# Design review: a minibinder against a Jiangellaceae transcriptional repressor

The target is a transcriptional repressor from Jiangellaceae.

Target sequence: MTETTSRLRSTRQSAAVLRLLDEVDGFHSAQEFHAMLRERGMSVGLATVYRIMQRLVDAGEVSVVHGRGQESLYRRCGRERHYHLVCRLCHRAVEVDDAALDAWAATLAREHDFVEVDPTLEVLGLCRRCVAKEER

Starting binder: DILLEMYILLHRMRRHSGHGSRKFRRFRRRLRRLFFRVLDAFEKGDKEETKRAAERLLRYAKRHYKKFKREGVKKLIKLLKEFIEEYLN

The predicted pose of the binder on its target:
Amino acid sequence: MTETTSRLRSTRQSAAVLRLLDEVDGFHSAQEFHAMLRERGMSVGLATVYRIMQRLVDAGEVSVVHGRGQESLYRRCGRERHYHLVCRLCHRAVEVDDAALDAWAATLAREHDFVEVDPTLEVLGLCRRCVAKEER
Amino acid sequence: DILLEMYILLHRMRRHSGHGSRKFRRFRRRLRRLFFRVLDAFEKGDKEETKRAAERLLRYAKRHYKKFKREGVKKLIKLLKEFIEEYLN
């Protein structure tokens, strides 16, 4: 396989993952993304999905949380600066928009001489449905 | 990977804007829409459609760069020219 052919395949694989990420909402594991890609006829290995997701996490474009089994779950960051409440058990995610959080992040940035900050926050808890199941 | 770089850059522009103007948010949203047309065509292996979509995105970005003068837009133009040269010419 030539370097040009390998680079083309790799770039096409990235396009497939990026398109899927834009179409799917909520937190999903790399295995779930891989399965969705496979269902669509895309030949993208699990390791490639994981690598792309990690690259996007490092760039701040994908959020990661850890589920009950310490499994990494990935979600595309919203189009605006967002904060999420995420259930540790069922992974239900609620986006919230709160000016007070924006102000707090800006204050921290000034205090520590950071510029071009892009805050994101995930608050982990239990949703009411999961609490009800545990009580019963 | 140049498409991944462009994706990151395009979405980073949103966050660096903070509460950017309505006109800039509309501009960025259209850039994103045009970029995803490039992704769609490229993933399908349609070289001619990919070239048309990429050139349309490039023209749109260049036309509006002088209005907004964002480093992110300048970098996007550079990456897009590289993408066209490497994969479409």

All structures here are predicted, and the binding outcomes are computed from them rather than measured.

## Design 1: Tyr87→Phe

With Tyr87→Phe in its fourth helix, the design is expected to be a stronger binder than the start. Both rings rest against target Arg7, Leu8 and Thr11, but phenylalanine gives up the hydrogen bond to Thr11. The patch appears to value the ring more than the hydroxyl, although shifts elsewhere, including a new contact between binder Leu3 and target Ala15, may contribute. This becomes the working design.

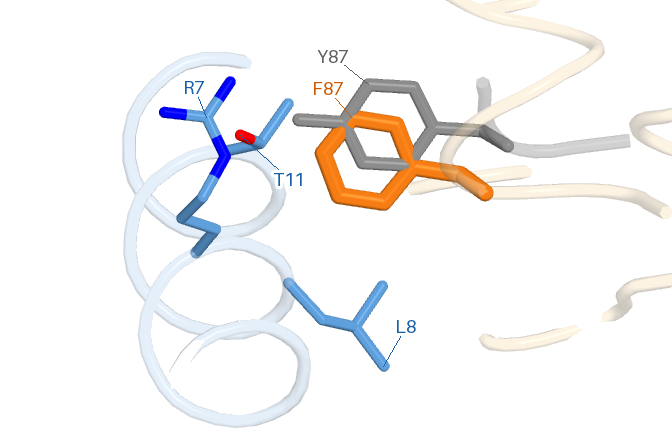
Tyr87→Phe, with the old side chain in gray, the new one in orange, and target Arg7, Leu8 and Thr11 in blue. Here and below, any dashes link polar atoms that lie close in one sampled model; the text follows the consensus of the predictions, so the two can differ.

## Design 2: Glu43→Ile

Glu43→Ile, in the binder's second helix, comes out ahead in the prediction. Glutamate touches target Ala16 and Met42 and forms a salt bridge with Arg19. Isoleucine lies against the same residues and also reaches target Ala15. A branched hydrocarbon probably suits these alanines and the methionine well enough to outweigh the lost charge pair. The swap joins Phe87 in the working design.

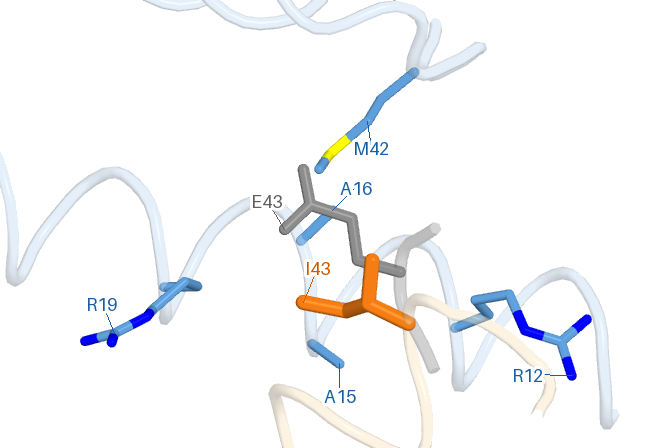
Glu43→Ile beside target Ala15, Ala16, Arg19 and Met42.

## Design 3: Arg14→His

Arg14→His, in the binder's first helix, leaves the prediction about level with the working design. Histidine keeps the contact with target Arg79 but loses arginine's hydrogen bond to the Gly78 backbone, suggesting that this bond to the target loop adds little. Arg14 stays.

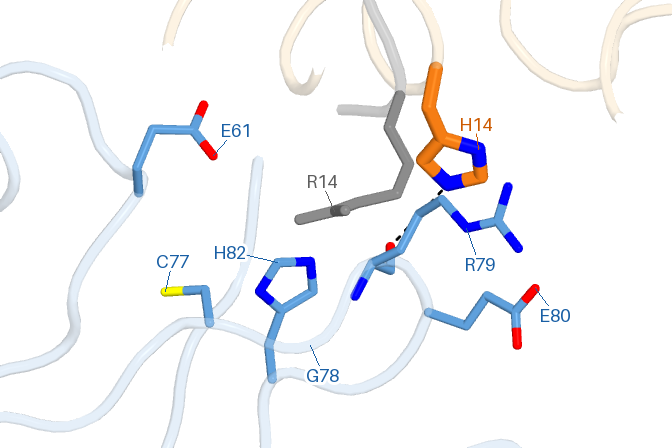
Arg14→His near target Gly78, Arg79 and Glu80.

## Design 4: His11→Arg

The predicted effect of His11→Arg, also in the first helix, is neutral. Histidine only grazes target Glu61, whereas arginine forms a salt bridge with it, meets Arg76 and donates a hydrogen bond to the Cys77 backbone. These additions may be offset by the nearby positive charge of target Arg79 and by binder Ile43 losing touch with target Met42. The swap is not kept.

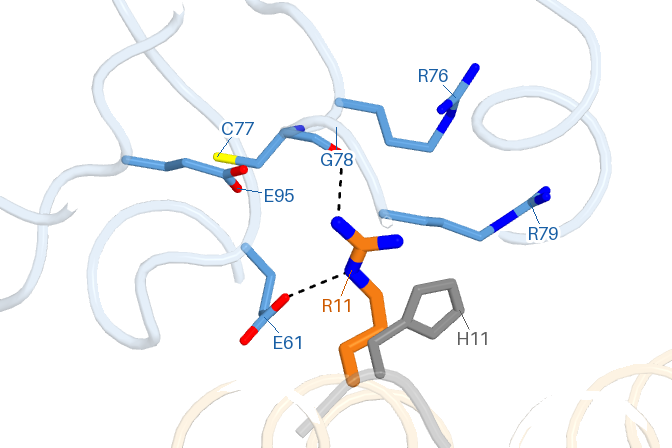
His11→Arg among target Glu61, Arg76, Cys77 and Arg79.

## Design 5: Arg14→Gln

Arg14→Gln brings no clear predicted change. Glutamine stays against target Arg79 and forms a hydrogen bond with it, replacing the bond to the Gly78 backbone. Since histidine fares similarly, this first-helix position does not seem to need a positive charge. The working design is unchanged.

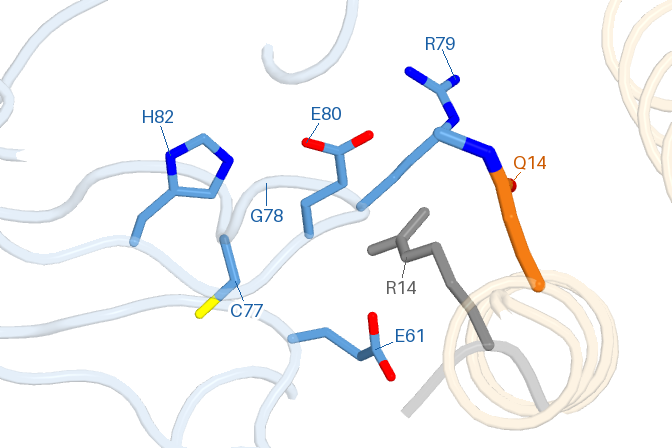
Arg14→Gln with target Gly78, Arg79 and Glu80.

## Design 6: Phe36→Lys

Phe36→Lys, in the second helix, ties with the working design in the prediction. The ring spans target Arg19 and Asp22, while lysine touches only Arg19 and brings a like charge close to it. Binder Arg32 loses its salt bridge to target Asp22, but binder Leu39 and Asp40 settle against Arg19, which may compensate. Phe36 is retained.

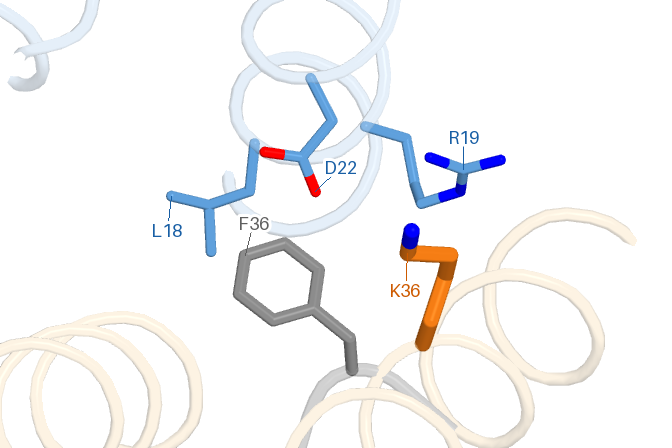
Phe36→Lys facing target Leu18, Arg19 and Asp22.

## Design 7: Ser17→Ala

Ser17→Ala, in the loop after the binder's first helix, is expected neither to help nor to hurt. Neither side chain holds a lasting contact with the target, so the hydroxyl has no evident job at the interface. Binder Arg14 gains some packing against target Gly78, to no apparent benefit, and the swap is set aside.

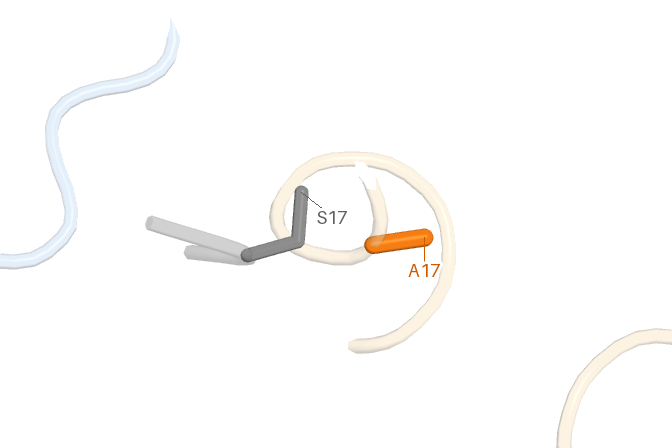
Ser17→Ala, with the old binder overlaid on the new pose and no target residue near enough to draw.

## Design 8: Arg25→Val

Predicted binding stays much the same with Arg25→Val in the second helix. Neither the long, charged arginine nor the short, nonpolar valine consistently engages the target, which probably explains why so different a side chain is tolerated. The working design keeps Arg25.

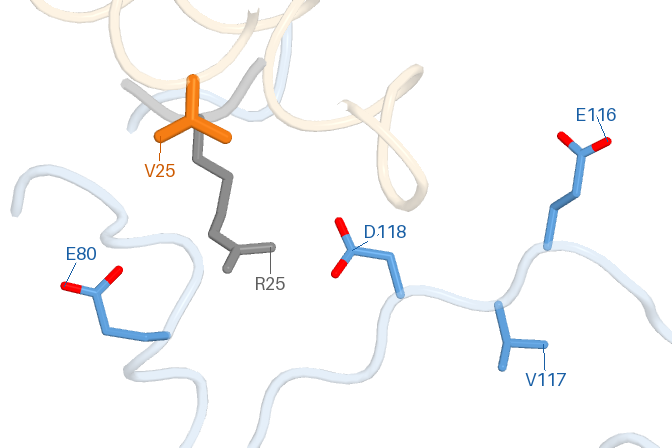
Arg25→Val shown with target Glu80, Glu116, Val117 and Asp118.

## Design 9: Phe42→Met

Phe42→Met, near the end of the second helix, comes out even in the prediction. Like the ring, methionine fits against target Leu8, Thr11 and Arg12, and the backbone hydrogen bond to Arg12 survives. A flexible hydrophobic chain seems an adequate substitute, even though binder Phe87 loses contact with target Thr11. Phe42 stays.

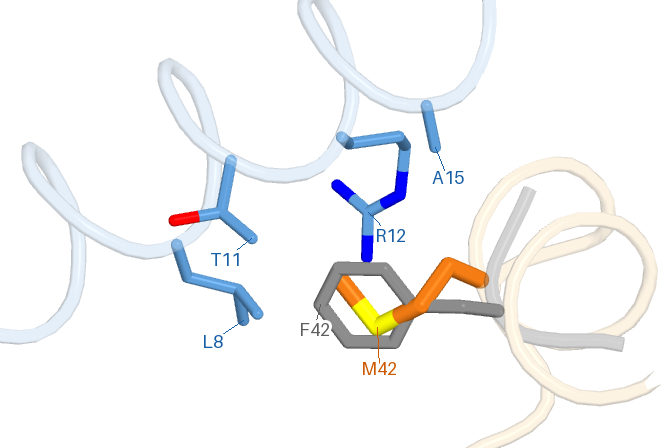
Binder Phe42→Met against target Leu8, Thr11, Arg12 and Ala15.

## Design 10: Gly45→Gln

Gly45→Gln, in the loop after the second helix, yields neither a predicted gain nor a loss. Glycine only brushes target Arg12. Glutamine makes fuller contact, but the backbone hydrogen bond between binder Phe42 and that arginine disappears, so one interaction may simply replace another. The swap is not carried forward.

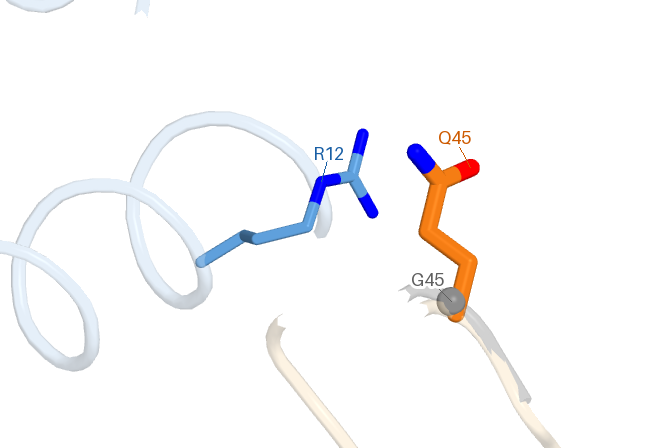
Gly45→Gln next to target Arg12.

## Design 11: Leu39→Phe

Leu39→Phe, in the second helix, produces a large predicted loss. Leucine sits against target Ala15, and phenylalanine keeps that contact while adding Leu18, so the contacts alone do not explain the result. One possibility is that the bulkier, rigid ring fits poorly where the binder and target helices approach closely. Leu39 remains in the working design.

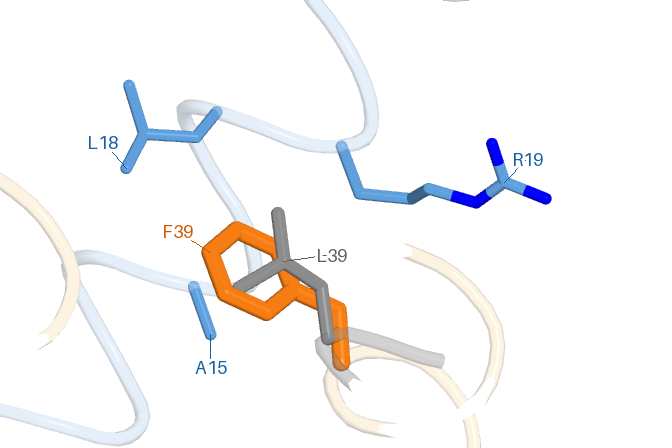
Leu39→Phe opposite target Ala15, Leu18 and Arg19.

## Design 12: Gly45→Arg

With Gly45→Arg, the prediction is essentially unchanged. The new loop side chain lies along target Arg12, which glycine scarcely reaches, and the added contact may be balanced by repulsion between like charges. Elsewhere, binder Ile8 meets target Arg55, binder Glu5 loses its salt bridge to that residue, and binder Arg15 loses its hydrogen bond to target Gly60. Glycine stays.

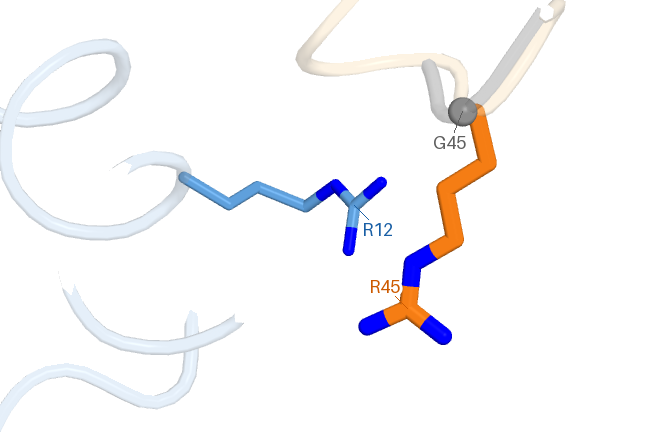
Gly45→Arg alongside target Arg12.

## Design 13: Asp40→Met

Asp40→Met, in the second helix, is expected to hurt binding. Aspartate forms a salt bridge with target Arg19, whereas uncharged methionine makes only glancing contact. Losing that charge partner is a likely cause, particularly as binder position 43 is no longer acidic. The bridges from binder Glu5 to target Arg55 and binder Arg32 to target Asp22 also vanish, though each is lost in another design without a net penalty. Asp40 is kept.

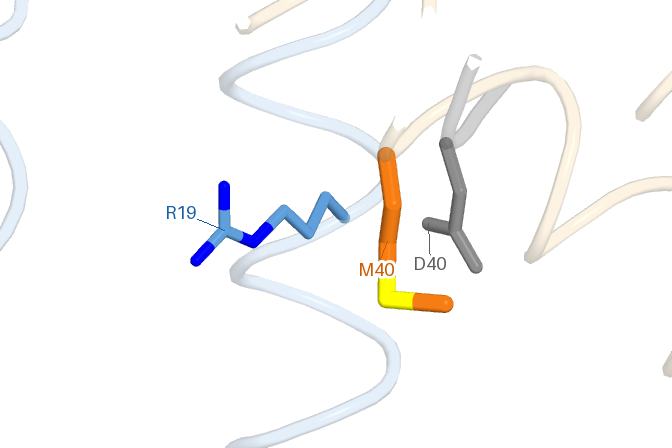
Asp40→Met beside target Arg19.

## Design 14: Phe87→Leu

Phe87→Leu comes out behind the working design in the prediction. Phenylalanine reaches from the fourth helix to target Arg7, Leu8 and Thr11, but leucine maintains none of these contacts. As tyrosine also covers this patch, the size and flat face of a ring appear to matter beyond hydrophobicity alone. Phe87 stays.

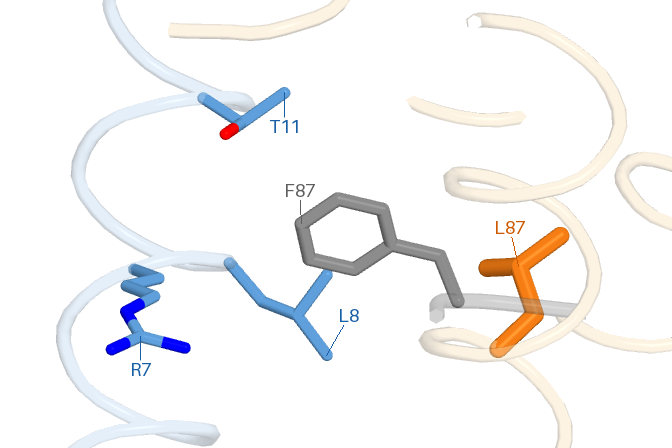
Phe87→Leu with target Arg7, Leu8 and Thr11.

## Design 15: Gly45→Asp

Gly45→Asp makes no appreciable difference to predicted binding. Aspartate turns glycine's marginal contact with target Arg12 into close packing and a salt bridge, while binder Arg32 ends up near the like charge of target Arg79. Neutral, positive and negative replacements all fare alike at this loop position, perhaps because surrounding water weakens its interactions. The swap is left out.

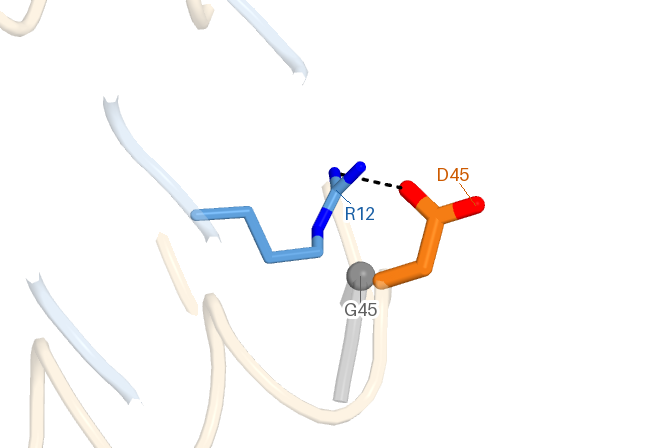
Gly45→Asp near target Arg12.

## Design 16: Arg15→Asn

Arg15→Asn, in the first helix, is predicted to bind about as well as the working design. Arginine forms a salt bridge with target Glu61 and hydrogen bonds with His82 and the Gly60 backbone, while the shorter asparagine has no persistent partner. The contacts do not explain why losing these costs so little. The working design retains Arg15.

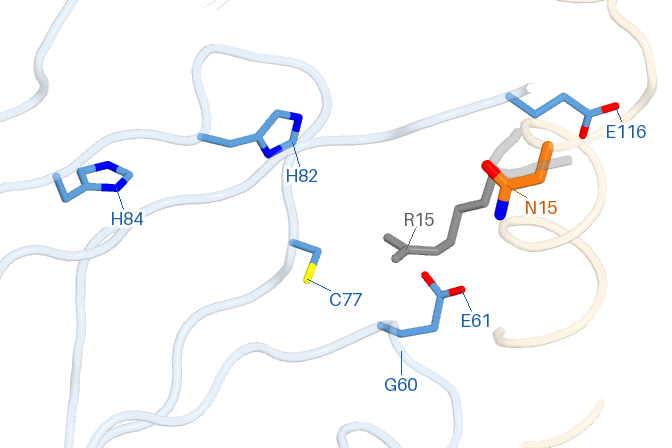
Arg15→Asn shown with target Gly60, Glu61 and His82.

## Design 17: Phe42→Tyr

For Phe42→Tyr in the second helix, the predicted effect is negative. Tyrosine preserves the contacts with target Thr11 and Arg12, including the backbone hydrogen bond, but loses Leu8. Phenylalanine and methionine both reach that leucine, which suggests that a polar hydroxyl is poorly accommodated in this nonpolar spot. The swap is dropped.

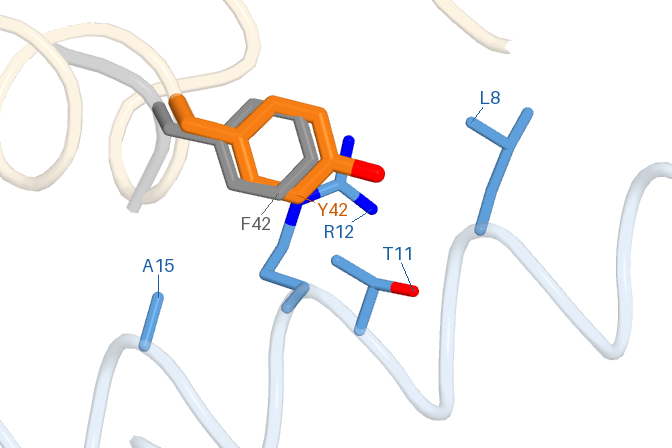
Phe42→Tyr beside target Leu8, Thr11, Arg12 and Ala15.

## The resulting design

The best design overall carries Tyr87→Phe + Glu43→Ile. It is expected to be a much stronger binder than the start, and its interface is modelled with confidence.

Final binder: DILLEMYILLHRMRRHSGHGSRKFRRFRRRLRRLFFRVLDAFIKGDKEETKRAAERLLRYAKRHYKKFKREGVKKLIKLLKEFIEEFLN

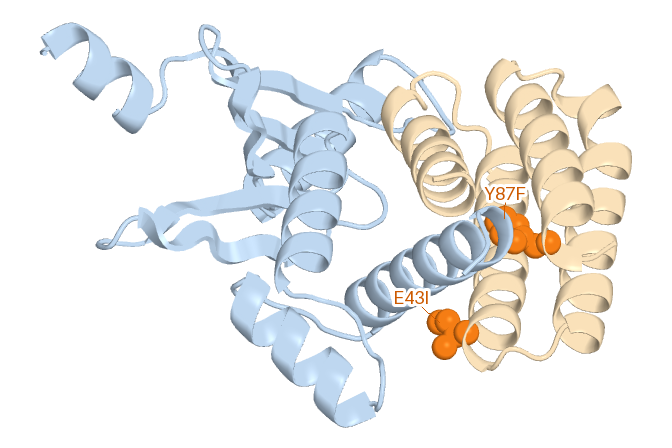
The whole final complex, with the target in pale blue, the binder in pale orange and the side chains from Tyr87→Phe + Glu43→Ile as orange spheres.

## What this target wants from a binder

The predictions favor well-fitted nonpolar side chains along the target helix from Arg7 to Arg19, the stretch contacted by every position where a swap changes the outcome. Binder position 87 does best with phenylalanine against target Arg7, Leu8 and Thr11. Binder position 42 accepts phenylalanine or methionine, both of which reach target Leu8. Around target Ala15, the preferred binder residues are leucine at 39 and isoleucine at 43. Next to this hydrophobic core, aspartate at binder position 40 is favored as the charge partner for target Arg19.

The predictions argue most strongly against phenylalanine at binder position 39, and also against tyrosine at 42, leucine at 87 and methionine in place of Asp40. The swaps tried at binder positions 11, 14, 15, 17, 25, 36 and 45 are individually tolerated but bring no predicted gain, even when they add a salt bridge or hydrogen bond.